Minibinder mutations at the interface with HPr

The target is the phosphocarrier protein HPr from Planctomycetota.

Target sequence: MSAAIQHCVVVVKNPEGLHMRPADKLVRTAASFQCQIELERAGQVADCRSILSLLTLAATQGSELILRAQGPDADQAVQAISHLFESQFDEPSAAPG

Starting minibinder sequence: SSKDYDVDVDLDKKGILRMRVRKKKTGKEIRIKVDLSDKDDLKMKVKTRGVPINKELKFGLDMLMAQLKGEYFQVDILKKFARDLGEAELNNN

Every structure and every effect on binding described here comes from computation, not from experiment.

Relative to the starting design, which is the first incumbent, Leu78Val leaves the predicted association with the target about the same. Leu78, in the binder's second helix, rests against target Met20, while the shorter valine only grazes it. That contact appears to tolerate trimming, but with no gain the leucine stays.

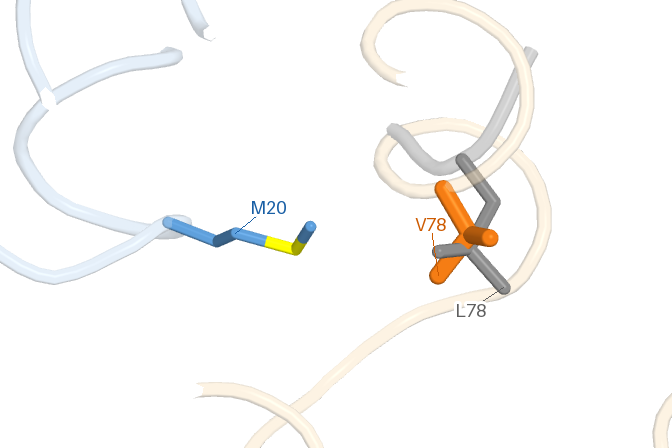
Leu78Val beside target Met20, with the old side chain in gray, the new one in orange and the target in blue. In every panel, a dashed line is a polar contact in that particular model; a bond that most other predictions lack is treated as absent in the text.

The predicted effect of Phe59Ile + Leu64Phe on binding is unfavorable. In the incumbent's first helix, Phe59 lies against target Thr56 and Leu64 just reaches target Met20. The mutant cannot be placed reliably on the target, so its contacts are unknown, and neither mutation can be blamed alone.

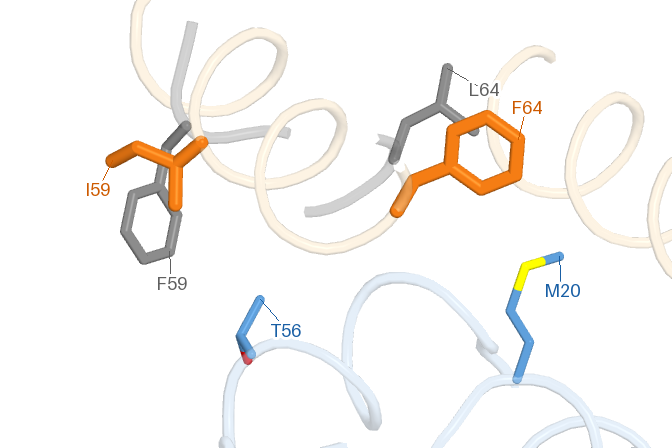
Phe59Ile + Leu64Phe with target Met20 and Thr56.

Here Tyr72Phe keeps modelled binding steady. Without its hydroxyl, this binder loop residue goes from brushing target Arg21 to lying against it. The closer contact brings no evident benefit, and tyrosine is retained.

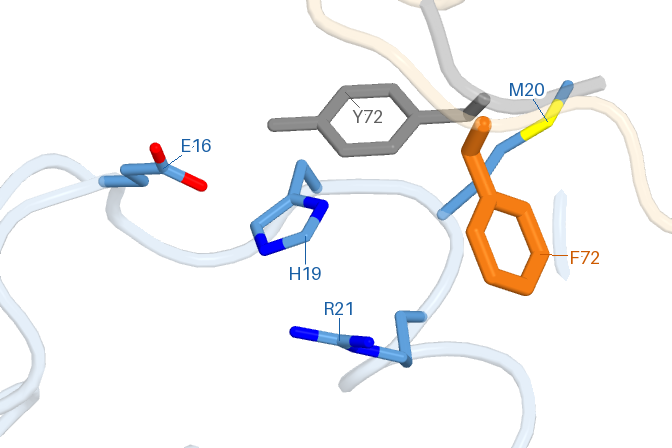
Tyr72Phe with target Glu16, His19, Met20 and Arg21.

Compared with the incumbent, Asp84Phe weakens the predicted association. Asp84, in the binder's second helix, sits against target Ser50 and hydrogen-bonds to the backbone of target Ile51 and Leu52. A carboxylate suits the exposed amide groups at the start of a helix. Phenylalanine cannot make those bonds, which may be why the mutant has no dependable pose.

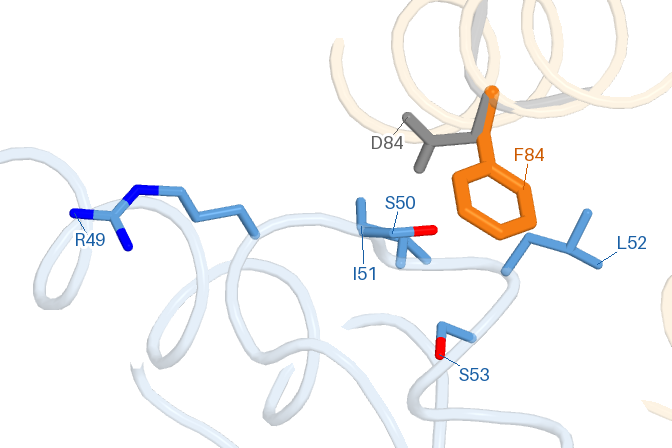
Asp84Phe laid onto the incumbent's pose, near target Ser50, Ile51 and Leu52.

For Gln67Lys + Tyr72His, the computed effect on binding is unfavorable. Gln67, in the binder's first helix, contacts target His19, Met20 and Leu55 and hydrogen-bonds to the Met20 backbone, while binder Tyr72 skims target Arg21. The new contacts are uncertain. Trading a neutral amide for a positive charge could disrupt that bond, though the histidine may also contribute.

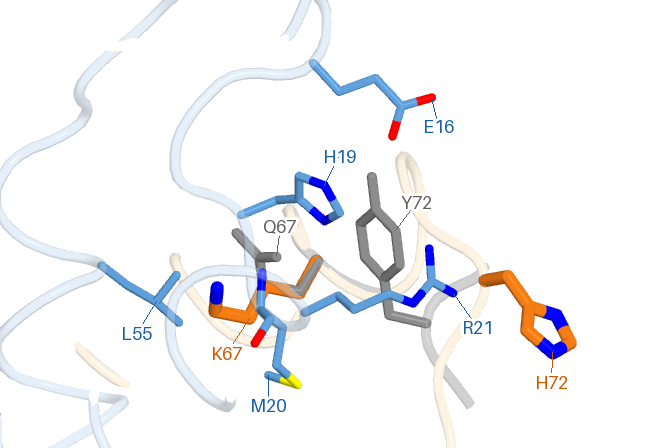
Gln67Lys + Tyr72His laid onto the incumbent's pose, near target His19, Met20, Arg21 and Leu55.

Leu85Val lowers predicted binding. Leu85, in the binder's second helix, hardly meets target Leu52, and the mutant's placement is unresolved, so contacts do not explain the loss. Valine is less suited to helices than leucine and may unsettle the turn carrying Asp84.

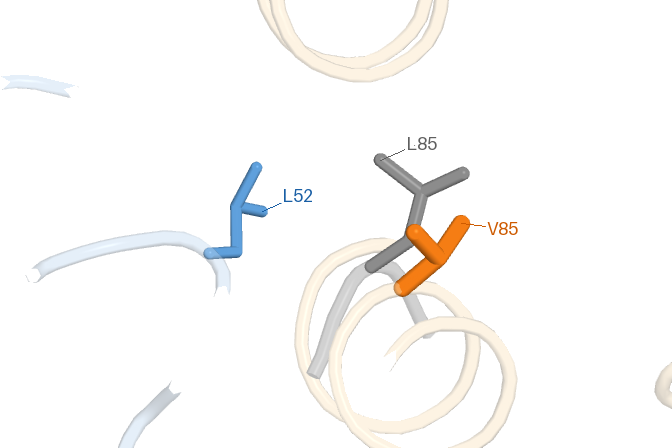
Leu85Val beside target Leu52.

Against the incumbent, Asp84Ser weakens the modelled association, and no reliable pose emerges. Serine can form hydrogen bonds, but it is shorter than aspartate and uncharged. Polarity alone seems insufficient to hold the backbone of target Ile51 and Leu52.

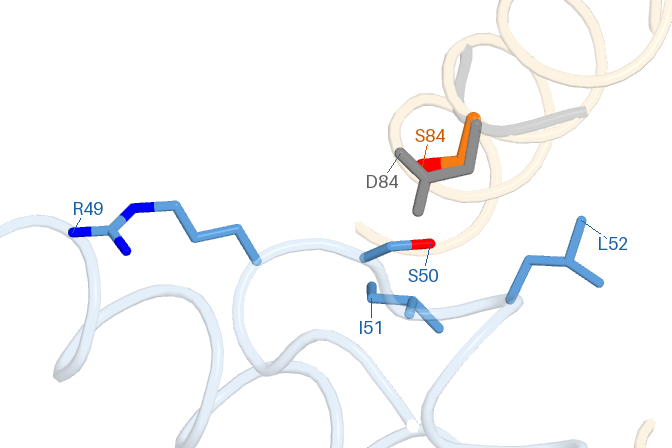
Asp84Ser laid onto the incumbent's pose, near target Ser50, Ile51 and Leu52.

The expected effect of Lys80Pro + Asp84Met on binding is unfavorable. Lys80, in the binder's second helix, forms a salt bridge with target Asp24 and leans on target Ile51, though it lies near the like charge of target Arg28. Proline removes the charge and tends to break helices, while methionine removes the Asp84 carboxylate. Either could account for the loss, and the mutant's contacts are unresolved.

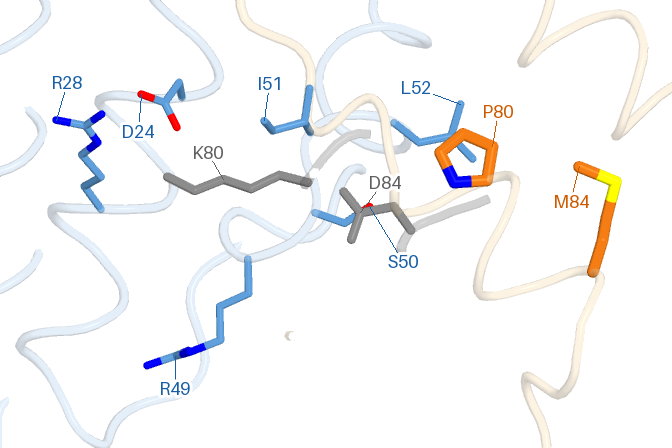
Lys80Pro + Asp84Met laid onto the incumbent's pose, near target Asp24, Arg28, Ser50, Ile51 and Leu52.

Here Gly60Phe raises predicted binding by a large margin. Gly60, in the binder's first helix, scarcely reaches target Leu52, whereas phenylalanine packs against it, probably covering hydrophobic surface that glycine leaves open. Binder Met63 also gains contact with target Thr56, and binder Asp84 with target Leu52, while the salt bridge from binder Asp76 to target Arg28 is lost. This mutant becomes the incumbent.

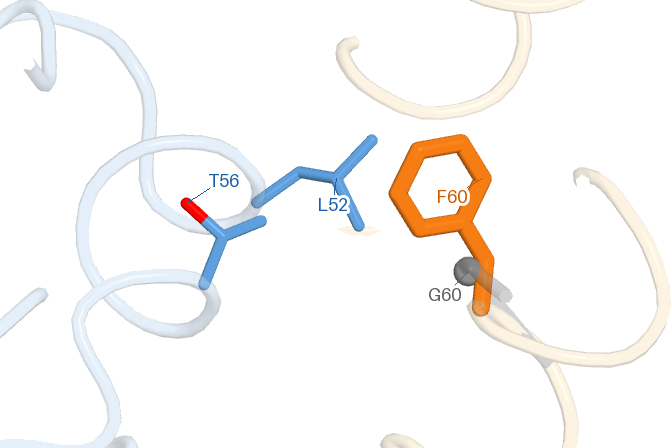
Gly60Phe with target Leu52 and Thr56.

Relative to the new incumbent, Leu85Pro greatly weakens the predicted association and leaves the pose uncertain. The leucine's marginal contact with target Leu52 again explains little. Proline, like valine, is a poorer helix former, suggesting that this position supports the binder's own structure.

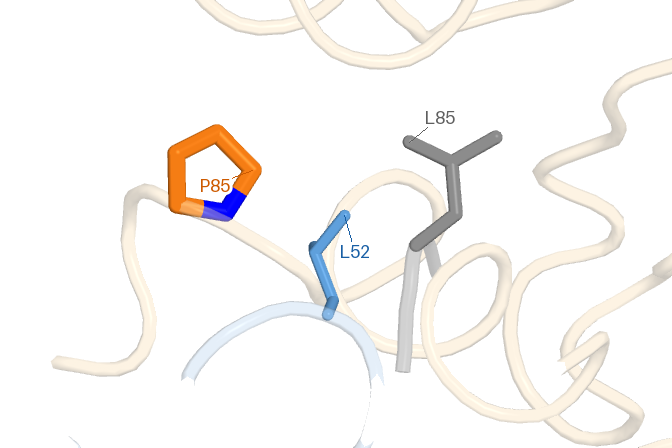
Leu85Pro laid onto the incumbent's pose, beside target Leu52.

The computed effect of Phe60Leu on binding is essentially null. Leucine sits against target Leu52 as phenylalanine does, so the position seems to need hydrophobic bulk more than an aromatic ring. The incumbent keeps Phe60.

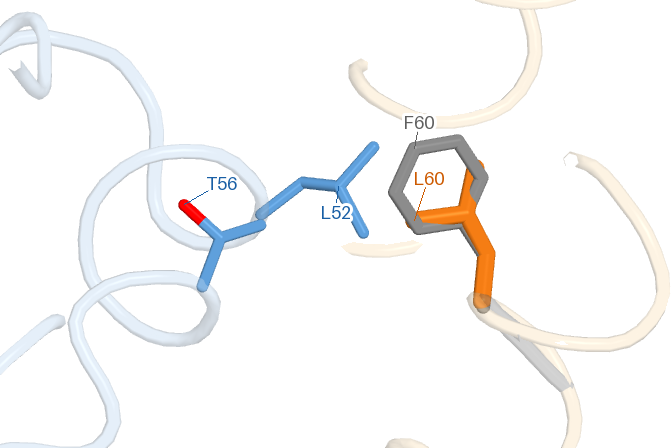
Phe60Leu with target Leu52 and Thr56.

Asp84Leu sharply lowers modelled binding. In this incumbent, Asp84 hydrogen-bonds to target Ser50 as well as to the backbone of target Ile51 and Leu52. The mutant has no trustworthy placement. Leucine branches much as aspartate does but is nonpolar, so shape apparently cannot substitute for those bonds.

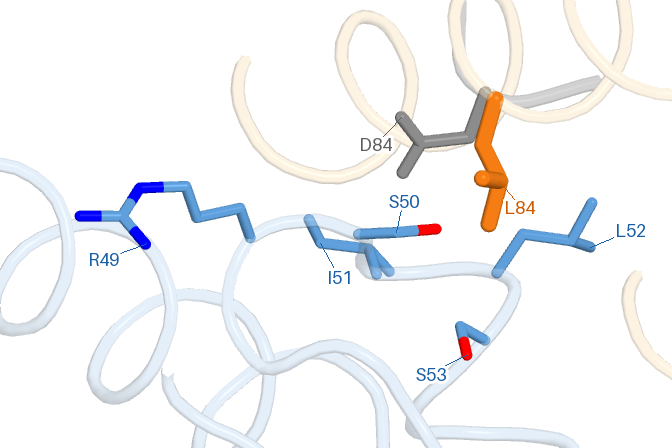
Asp84Leu laid onto the incumbent's pose, near target Ser50, Ile51 and Leu52.

Compared with the incumbent, Leu64Tyr greatly weakens the predicted association. Binder Leu64 only brushes target Met20, and the tyrosine's contacts cannot be assigned, so the interface offers no direct explanation. An aromatic ring may crowd this part of the first helix, which would also fit the earlier double mutant containing Leu64Phe.

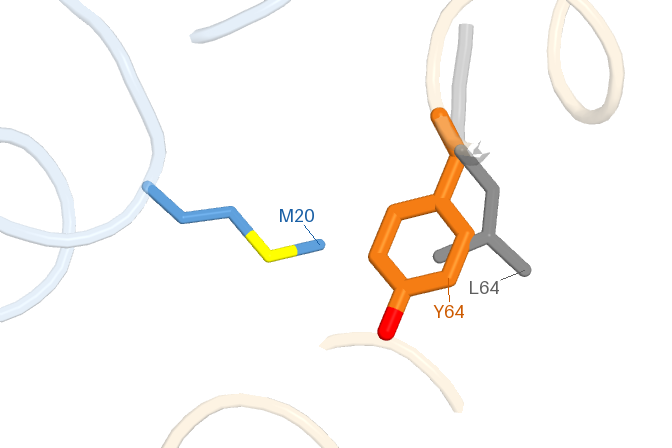
Leu64Tyr laid onto the incumbent's pose, beside target Met20.

For Met63Ile, the predicted effect on binding is favorable. Met63, in the binder's first helix, contacts target Leu52, Leu55 and Thr56, and isoleucine keeps Leu55 and Thr56 while giving up Leu52. The contacts alone do not explain the gain, but a compact, less flexible side chain may settle more easily on this surface. Ile63 joins Phe60 in the incumbent.

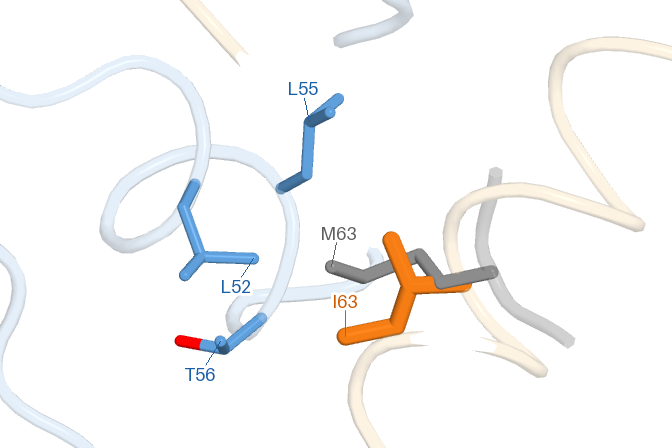
Met63Ile with target Leu52, Leu55 and Thr56.

Here Phe60Met + Asp84His steeply lowers computed binding. The mutant replaces both the ring that covers target Leu52 and the carboxylate that bonds to target Ser50 and the backbone of target Ile51 and Leu52, and its own pose is uncertain. Histidine is the likelier cause, since binder position 60 tolerates leucine while every mutant lacking Asp84 fares worse, but the two effects cannot be separated.

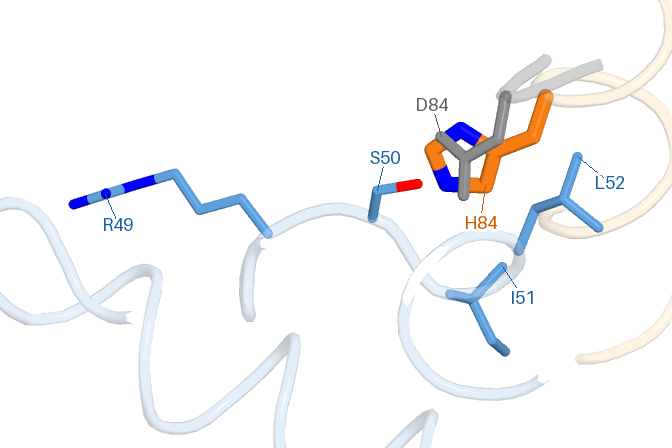
Asp84His with target Arg49, Ser50, Ile51 and Leu52.

Relative to the incumbent, Gln67Asn + Gln74Asp strengthens the predicted association. The binder's shorter Asn67 keeps both the packing and the backbone hydrogen bond with target Met20, but no longer rests on target His19 or Leu55. In the binder's loop, Asp74 forms a salt bridge with target Arg21, which Gln74 only grazes, and the backbone of binder Phe73 gains a hydrogen bond to the same arginine. The charge pairing is a plausible cause, although neither mutation is tested alone. Both are carried forward.

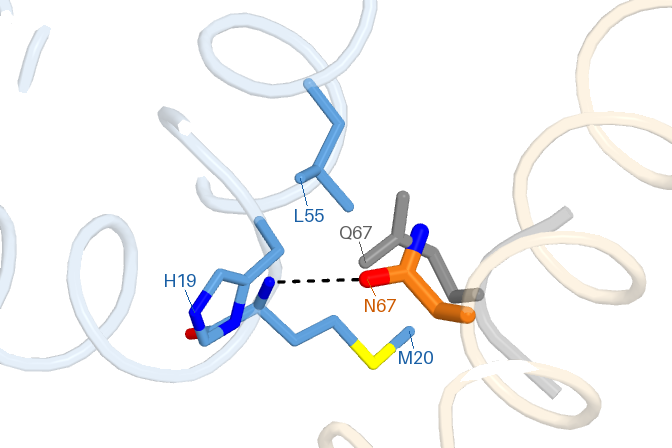
Gln67Asn with target His19, Met20 and Leu55.

The modelled effect of Lys80Tyr on binding is strongly unfavorable. Tyrosine gives up the lysine's salt bridge with target Asp24 and only skims target Ile51, against which the lysine lies. It also removes the like charge near target Arg28, but any relief seems too small to offset those losses. Lys80 stays.

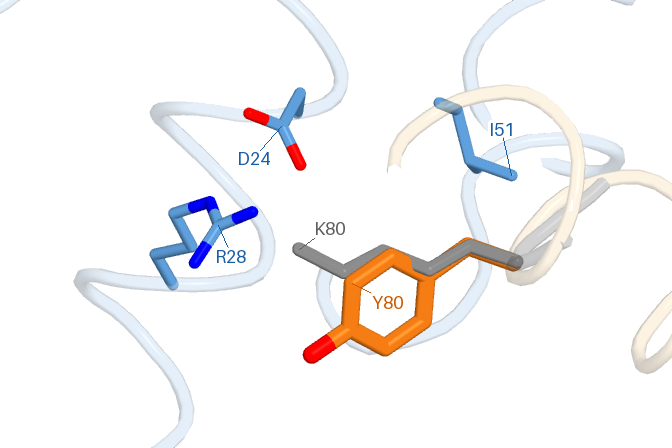
Lys80Tyr with target Asp24, Arg28 and Ile51.

The best design of the series carries Gly60Phe + Met63Ile + Gln67Asn + Gln74Asp. It ranks far above the starting design in predicted binding, and its interface is modelled with confidence.

Final minibinder sequence: SSKDYDVDVDLDKKGILRMRVRKKKTGKEIRIKVDLSDKDDLKMKVKTRGVPINKELKFFLDILMANLKGEYFDVDILKKFARDLGEAELNNN

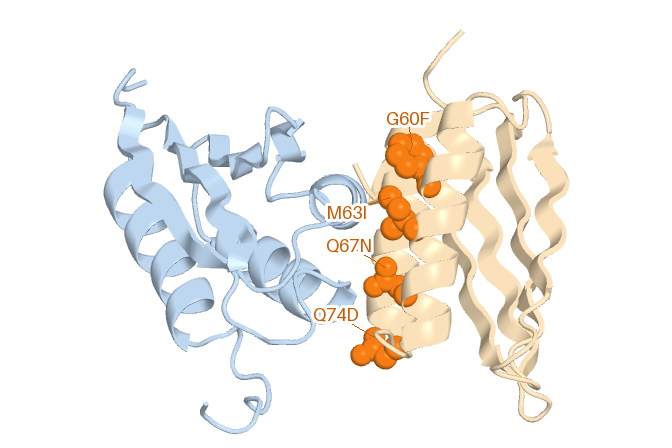
The final complex, with the target in pale blue, the binder in pale orange and the side chains that differ from the start as orange spheres.

For this target, the predictions favor a binder that covers the largely hydrophobic patch of target Met20, Leu52, Leu55 and Thr56. On the binder's first helix, that means a bulky nonpolar residue at position 60, where phenylalanine and leucine do about equally well, and isoleucine over methionine at 63, with Phe59 alongside. Binder Ile77, Leu78 and Phe81 meet target Met20 from the second helix, and valine is tolerated at 78.

Around that patch, the predictions favor well-matched polar partners. The clearest is aspartate at binder position 84, bonding to target Ser50 and the backbone of target Ile51 and Leu52, followed by lysine at 80, paired with target Asp24. Binder Asn67, a neutral amide at the target Met20 backbone, and binder Asp74, opposite target Arg21, are favored as a pair. Binder Tyr72 hydrogen-bonds to target Glu16 in the final model, though phenylalanine serves as well in the starting design. The changes to avoid, by these predictions, are replacing Asp84 or Lys80, leaving glycine at 60, putting an aromatic ring at 64 or a poor helix former at 85, and, less certainly, placing a positive charge at 67.